# Side-chain replacements in a nanobody against a Microviridae nonstructural protein

A phenylalanine on a β-strand, beside an alanine-rich stretch of helix, distinguishes the site considered here on the nonstructural protein of Microviridae sp. All structures and binding outcomes below are computed, and none comes from an experiment.

Target sequence: MKHQVLSVYDSKAKAFAQPFFTANREIALRAFAAAVNDRELLVGKFPQDYTLYLLGEFDDELGGINMLPQPENLGLAANFKTE

Starting nanobody (VHH): QVQLVETGGGLVQPGGSLKLSCAASGSTLSLFINGWYRQAPGKQRELVATMFSDSSTYSEDSVKGRFTISRDNAKNTVYLQMNSLKPEDTAVYYCNALDLRRLFANYWGQGTQVTVSS

Here is the predicted structure of the unmutated complex.
């Protein structure tokens, strides 16, 4: 299986969080949107500070990580807020 | 520390049923996105079912209508009810959790074997 490799960038800390893995981009986007719309979570409290990035993929059959040439911006947390 | 422990695997005849459990410790499952995955002999690991934090669910077409993911928040446990089992469902089944509170940190169980054979 090829897992998507993602991370959340914190613009105040100027750092990427530990990477996380999902089966596909849709799960990652729904997970991020769910967290953003929860006012008890960091990305929901400060949605202007957090951005979701795709870093690459991990092949669990071959043990290889294929990094993108640059992280792909999937969106600022503020863009996932629903009113 | 978050830990996931799967139980409920075993040997079953075709058409039978099993219920897998994934008990969590160290955190509350209702704040996770939970998934069940499986890996059959000689096959790649595949997603089976997902429960999102709002309790909505998704199941892959190959198991839709036969497998149901559910959660018991009081027991901090996620389940996979597997009905109408077929030999092609034979696999190691893994529980996964994506922790929304820790910027989506991943946790995996060690897996439980399900064998469907006559």
């Amino acid at each position: 299986m090829k897992h998507q490799v993602l991370s959340v960038y914190d613009s105040k800390a100027k750092a990427f969080a530990q990477p996380f893995f999902t089966a596909n981009r849709e799960i990652a986007l729904r997970a991020f949107a769910a967290a953003v719309n929860d006012r008890e979570l960091l990305v929901g409290k400060f949605p202007q500070d957090y951005t979701l990035y795709l870093l690459g993929e991990f092949d669990d059959e071959l043990g290889g990580i294929n990094m993108l040439p640059q992280p792909e911006n999937l969106g600022l947390a503020a863009n996932f807020k629903t009113e | 520390q978050v830990q996931l422990v799967e139980t409920g695997g075993g040997l079953v005849q075709p058409g039978g049923s099993l219920k897998l459990s994934c008990a969590a410790s160290g955190s509350t499952l209702s704040l996770f996105i939970n998934g069940w995955y499986r890996q059959a002999p000689g096959k790649q690991r595949e997603l089976v079912a997902t429960m999102f934090s709002d309790s909505s669910t998704y199941s892959e077409d190959s198991v839709k209508g036969r497998f149901t993911i559910s959660r018991d928040n009081a027991k901090n446990t996620v389940y996979l009810q597997m009905n109408s089992l077929k030999p092609e469902d034979t696999a190691v089944y893994y529980c996964n959790a994506l922790d929304l509170r820790r910027l989506f940190a991943n946790y995996w169980g060690q897996g439980t074997q399900v064998t469907v054979s006559s």

That phenylalanine, target Phe20, forms a nonpolar patch with Val8, Ala31, Phe32 and Ala35, against which binder Phe104 rests. Each mutant is made from, and compared with, the best design so far, called the template.

## Phe52Ser/Leu103Ile

Carrying Phe52Ser/Leu103Ile, the binder is predicted to bind worse than the template. Originally, binder Phe52 in CDR2 lies against target Arg30, and Leu103 in CDR3 against target Ala17. The mutant cannot be placed reliably on the target, so its contacts are unknown and neither replacement can be singled out. The starting design remains the template.

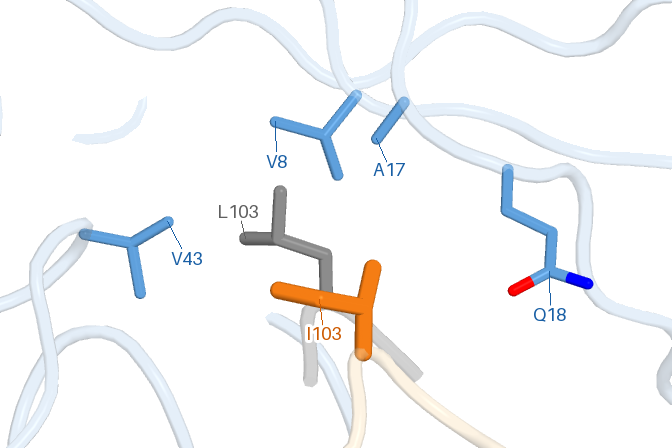
Leu103Ile near target Val8, Ala17, Gln18 and Val43, with the old side chain gray, the new one orange and target residues blue. Dashes in these pictures mark polar contacts in a single prediction; a bond that most other predictions lack is treated as absent in the text.

## Asn34Met

As a result of Asn34Met, predicted affinity increases greatly. Neither side chain at this CDR1 position makes a persistent target contact, so contacts do not explain the gain. Methionine may improve packing within the nanobody itself. The replacement is carried forward.

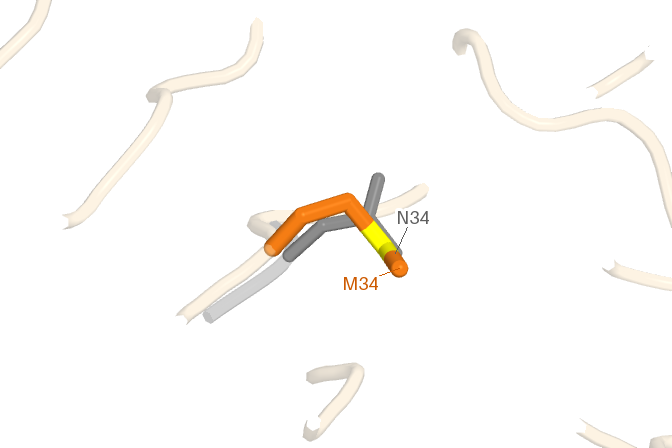
Asn34Met, with no target residue close enough to be drawn.

## Leu31Tyr

Relative to the template, Leu31Tyr makes the modelled interaction stronger. Binder Leu31 in CDR1 has no lasting contact, whereas tyrosine meets target Leu41. The longer aromatic side chain probably reaches nonpolar surface that leucine cannot. This mutant becomes the template.

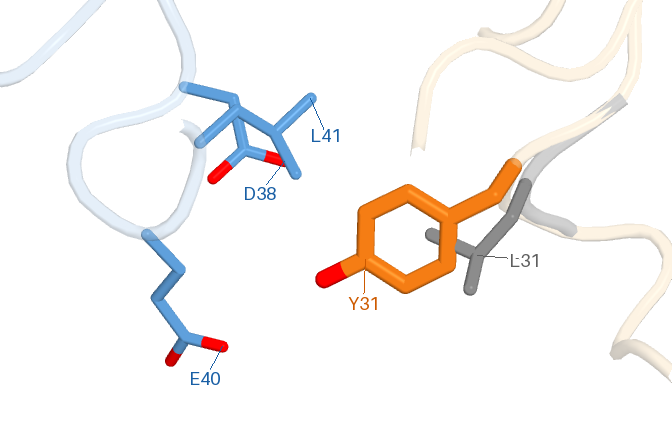
Leu31Tyr near target Asp38, Glu40 and Leu41.

## Ile33His/Phe52Tyr

With Ile33His/Phe52Tyr, computed affinity falls sharply. Binder residue 33 still touches target Ala31, while residue 52 keeps target Arg30 but loses Ile27, which it touches in the current template. Both replacements bring polar groups to a largely nonpolar helix face, a plausible cost, although their effects cannot be separated. Neither is kept.

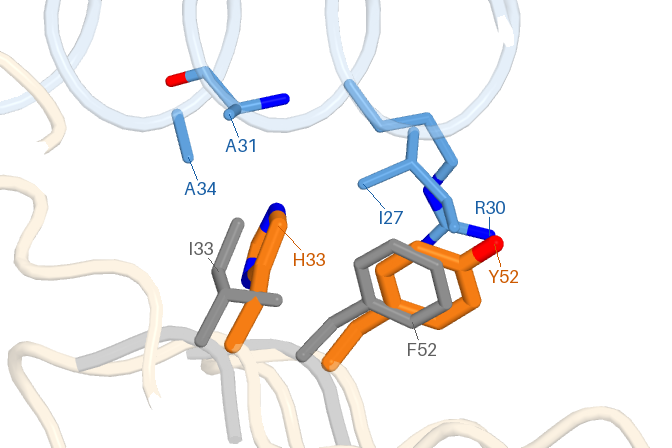
Ile33His/Phe52Tyr near target Ile27, Arg30, Ala31 and Ala34.

## Leu29Phe/Phe52Ile

Leu29Phe/Phe52Ile is predicted to make the nanobody bind worse. Binder residue 29 in CDR1 has no stable target contact in either form. Ile52 retains target Arg30 but not Ile27, perhaps because it lacks the ring's span. In CDR3, Leu100 shifts from target Ala31 to Ala35 and Leu41, and binder Leu98 leaves target Thr22. The template is unchanged.

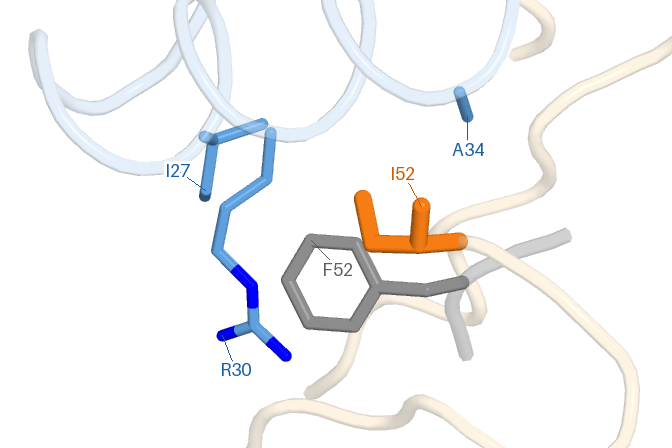
Phe52Ile near target Ile27, Arg30 and Ala34.

## Ser55Gly

With Ser55Gly in place, predicted binding is about the same as for the template. Neither residue at this CDR2 position engages the target consistently, which fits the neutral result. Serine is retained.

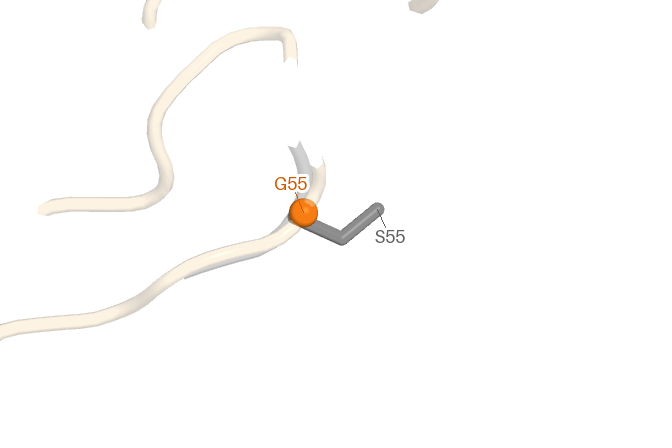
Ser55Gly, with no target residue near enough to be shown.

## Phe104Leu

Carrying Phe104Leu, the binder is expected to bind worse than the template. Leucine keeps target Phe20, Ala31 and Phe32 but no longer reaches Val8 or Ala35. Binder Leu103 picks up target Val8, and binder Leu100 moves from target Ala31 to Ala34 and Ala35. These adjustments apparently cannot substitute for a ring covering the whole patch, and Phe104 stays.

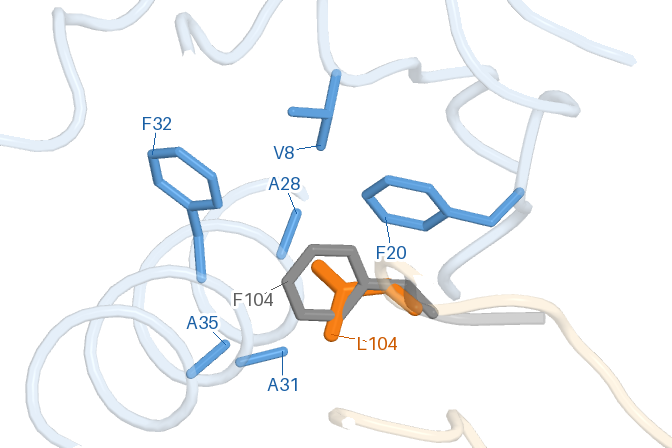
Phe104Leu among target Val8, Phe20, Ala28, Ala31, Phe32 and Ala35.

## Leu103Tyr

As a result of Leu103Tyr, computed affinity decreases. Leucine rests on target Ala17, whereas tyrosine only grazes target Phe20. Binder Phe104, Asn106 and Leu98 lose packing against target Val8, Phe21 and Thr22, respectively. Binder Arg101 gains salt bridges to target Asp38 and Glu40, but these seem not to offset the disturbed CDR3 packing. The replacement is dropped.

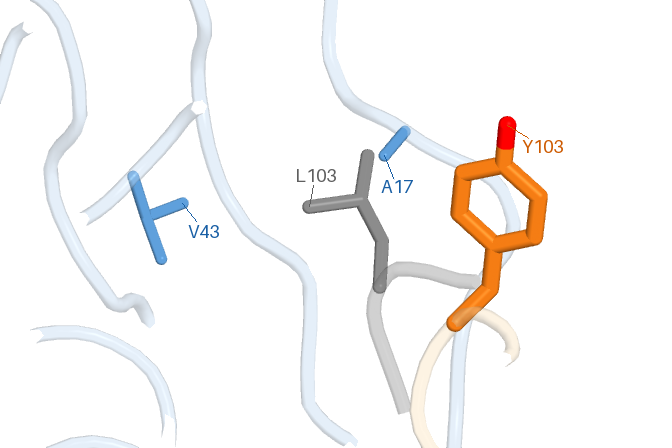
Leu103Tyr near target Ala17 and Val43.

## Asn106Ile

Relative to the template, Asn106Ile makes the predicted interaction much weaker. Binder Asn106 in CDR3 lies against target Phe20 and Phe21 and hydrogen-bonds to the Phe21 backbone. Isoleucine, whose side chain cannot form that bond, merely brushes Phe21, and binder Leu98 loses target Thr22. The strand backbone probably needs a polar partner here. The template stands.

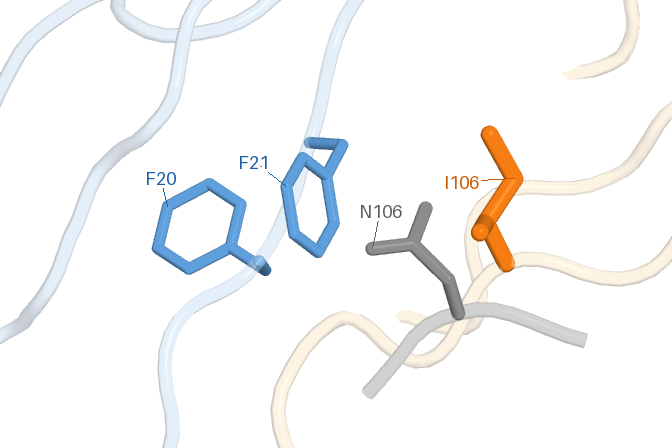
Asn106Ile beside target Phe20 and Phe21.

## Phe52Ile/Asp54Gly

With Phe52Ile/Asp54Gly, modelled affinity falls steeply. Binder Ile52 again misses target Ile27, and glycine removes the salt bridge from binder Asp54 to target Arg30. Elsewhere, binder Thr50 gains target Ile27, Gln44 hydrogen-bonds to the backbone of target Met1, and Leu98 loses target Thr22. The drop exceeds that of Leu29Phe/Phe52Ile, suggesting that the salt bridge matters, although Asp54Gly is not tested alone. Both replacements are discarded.

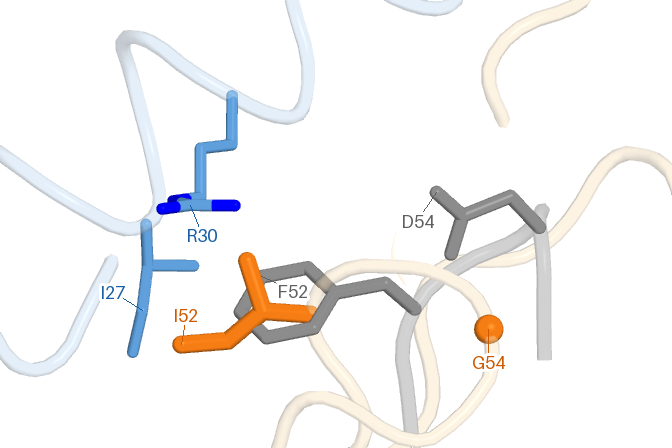
Phe52Ile/Asp54Gly near target Ile27 and Arg30.

## Leu98Gln/Leu103Ile

Leu98Gln/Leu103Ile is predicted to make the nanobody bind far worse. In the template, these CDR3 leucines touch target Thr22 and Ala17, respectively. No dependable binding arrangement emerges for the mutant, so disrupted nonpolar packing is only a conjecture. The pair is not carried forward.

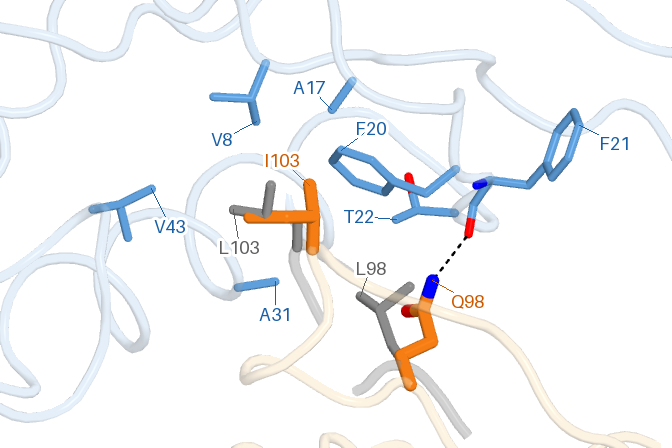
Leu98Gln/Leu103Ile with nearby target residues, including Ala17, Phe20, Phe21 and Thr22.

## Leu103Thr/Asn106Arg

With Leu103Thr/Asn106Arg in place, computed binding is much weaker than for the template. Binder Thr103 loses target Ala17 and scarcely meets Phe20. Binder Arg106 still touches target Phe21 but trades the backbone hydrogen bond for one to target His3. Binder Leu47, Leu98 and Phe104 lose target Ala23, Thr22 and Val8, respectively. Arg101 gains a salt bridge to target Asp38 and contact with Glu40, which again appear insufficient. Neither replacement is kept.

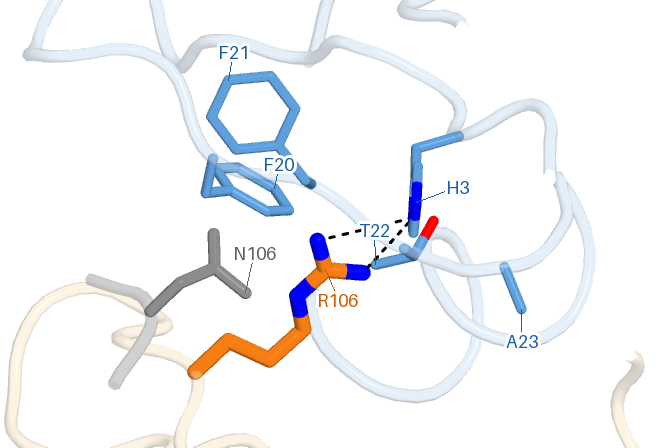
Asn106Arg near target His3, Phe20, Phe21, Thr22 and Ala23.

## Leu100Gly/Asn106Gln

Carrying Leu100Gly/Asn106Gln, the binder is predicted to bind better than the template. Glutamine conserves the amide, the packing against target Phe20 and Phe21, and the backbone hydrogen bond. Binder Gly100 gives up target Ala31 and only skims Leu41. Meanwhile, binder Phe52 gains target Ala31, Leu47 gains target Ile27, and Gln44 bonds to the backbone of target Met1, although Leu98 loses target Thr22. Removing bulk may let the binder settle closer to the helix, but the credit belongs to the pair. This mutant becomes the template.

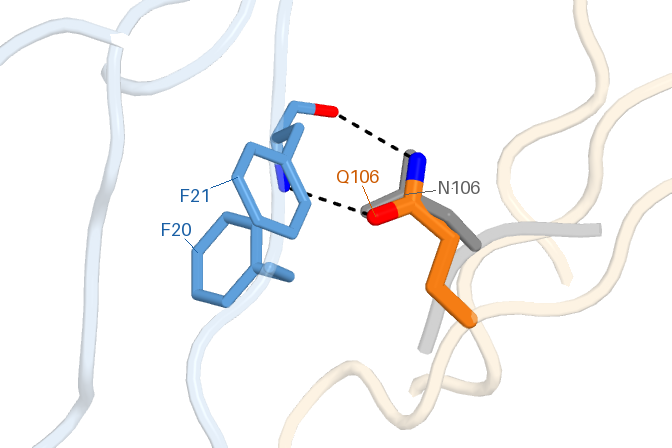
Asn106Gln beside target Phe20 and Phe21.

## Phe104Tyr

As a result of Phe104Tyr, predicted affinity decreases greatly. Tyrosine touches target Gln18 and Phe20 but abandons Val8, Ala31, Phe32 and Ala35, and binder Gln106 loses target Phe20. The nonpolar patch probably offers the hydroxyl neither room nor a hydrogen-bond partner, displacing the ring. Phe104 is retained.

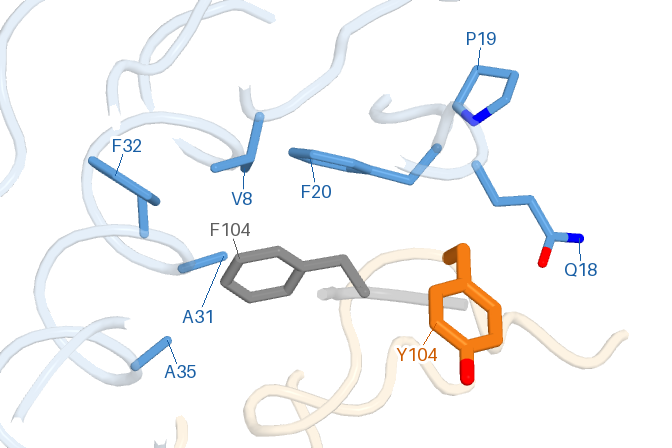
Phe104Tyr with surrounding target residues, including Val8, Gln18, Phe20 and Phe32.

## Thr50Val

Relative to the template, Thr50Val makes the modelled interaction neither appreciably stronger nor weaker. These similarly shaped CDR2 side chains both make only marginal contact with target Ile27. Binder Gln106 loses its packing against target Phe20, apparently at little cost. Threonine stays.

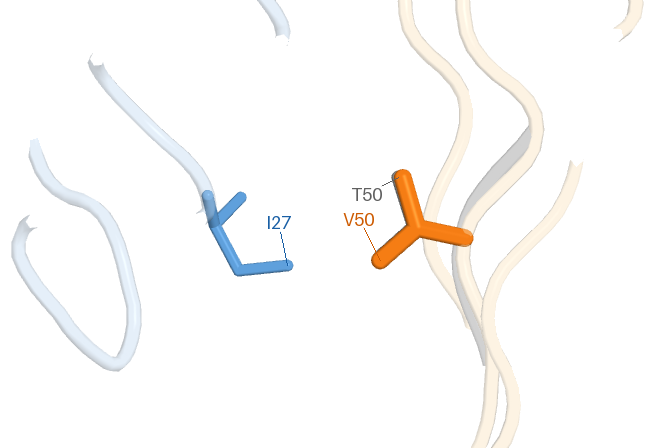
Thr50Val near target Ile27.

## Phe32Leu/Ile33Val

With Phe32Leu/Ile33Val, the computed affinity of the binder rises. Binder residue 32 has no persistent target contact before or after, and Val33 touches target Ala31 as isoleucine does. Binder Gln106 loses target Phe20, and the contacts leave the improvement unexplained. Both CDR1 replacements are kept.

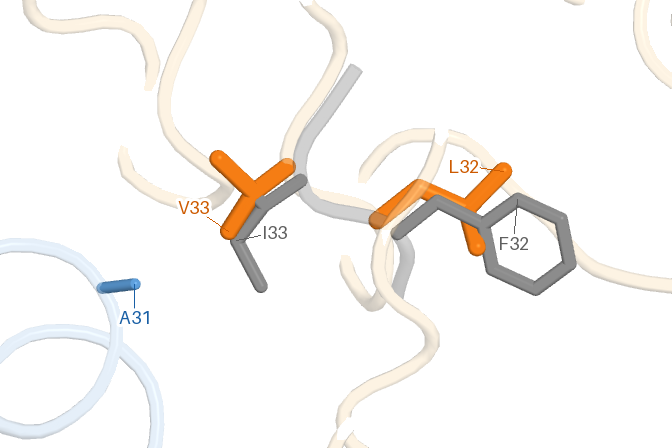
Phe32Leu/Ile33Val near target Ala31.

## Leu31Tyr/Phe32Leu/Ile33Val/Asn34Met/Leu100Gly/Asn106Gln

The best design overall combines these replacements. It is predicted to bind far better than the starting nanobody, and its interface is modelled with confidence.

Final sequence: QVQLVETGGGLVQPGGSLKLSCAASGSTLSYLVMGWYRQAPGKQRELVATMFSDSSTYSEDSVKGRFTISRDNAKNTVYLQMNSLKPEDTAVYYCNALDGRRLFAQYWGQGTQVTVSS

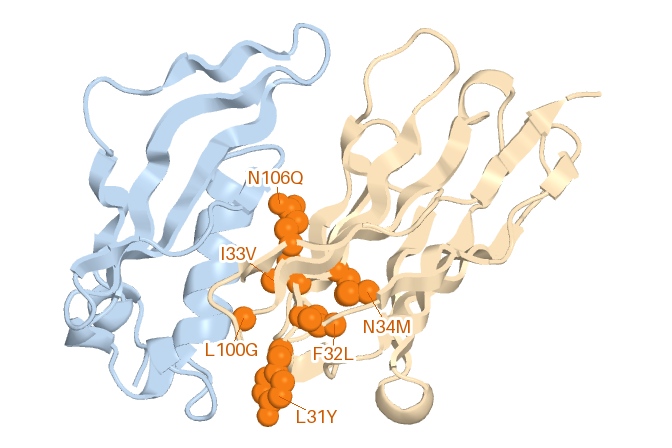
The whole final complex, with the target pale blue, the binder pale orange and side chains that differ from the start as orange spheres.

The predictions favor a binder whose CDR3 combines nonpolar packing with a hydrogen bond to the target strand. Phenylalanine at binder position 104 covers the patch around target Phe20 better than leucine or tyrosine. Position 106 suits an amide, asparagine or glutamine, that bonds to the backbone of target Phe21. Leucine is preferred at 103, against target Ala17, although only its replacement by tyrosine is tested alone.

Along the target helix, the favored arrangement has binder Phe52 across target Ile27, Arg30 and Ala31, aspartate retained at binder position 54, and an aliphatic side chain at 33, with glycine accepted at 100. These preferences all rest on paired replacements. Single replacements support binder Tyr31, which reaches target Leu41 and in the final model hydrogen-bonds to Glu40, and binder Met34, whose large benefit appears indirect.

The predictions argue against shrinking or hydroxylating the ring at binder position 104, losing the amide at 106, adding polar groups at 33 and 52 together, and trading CDR3 packing for salt bridges to target Asp38 and Glu40.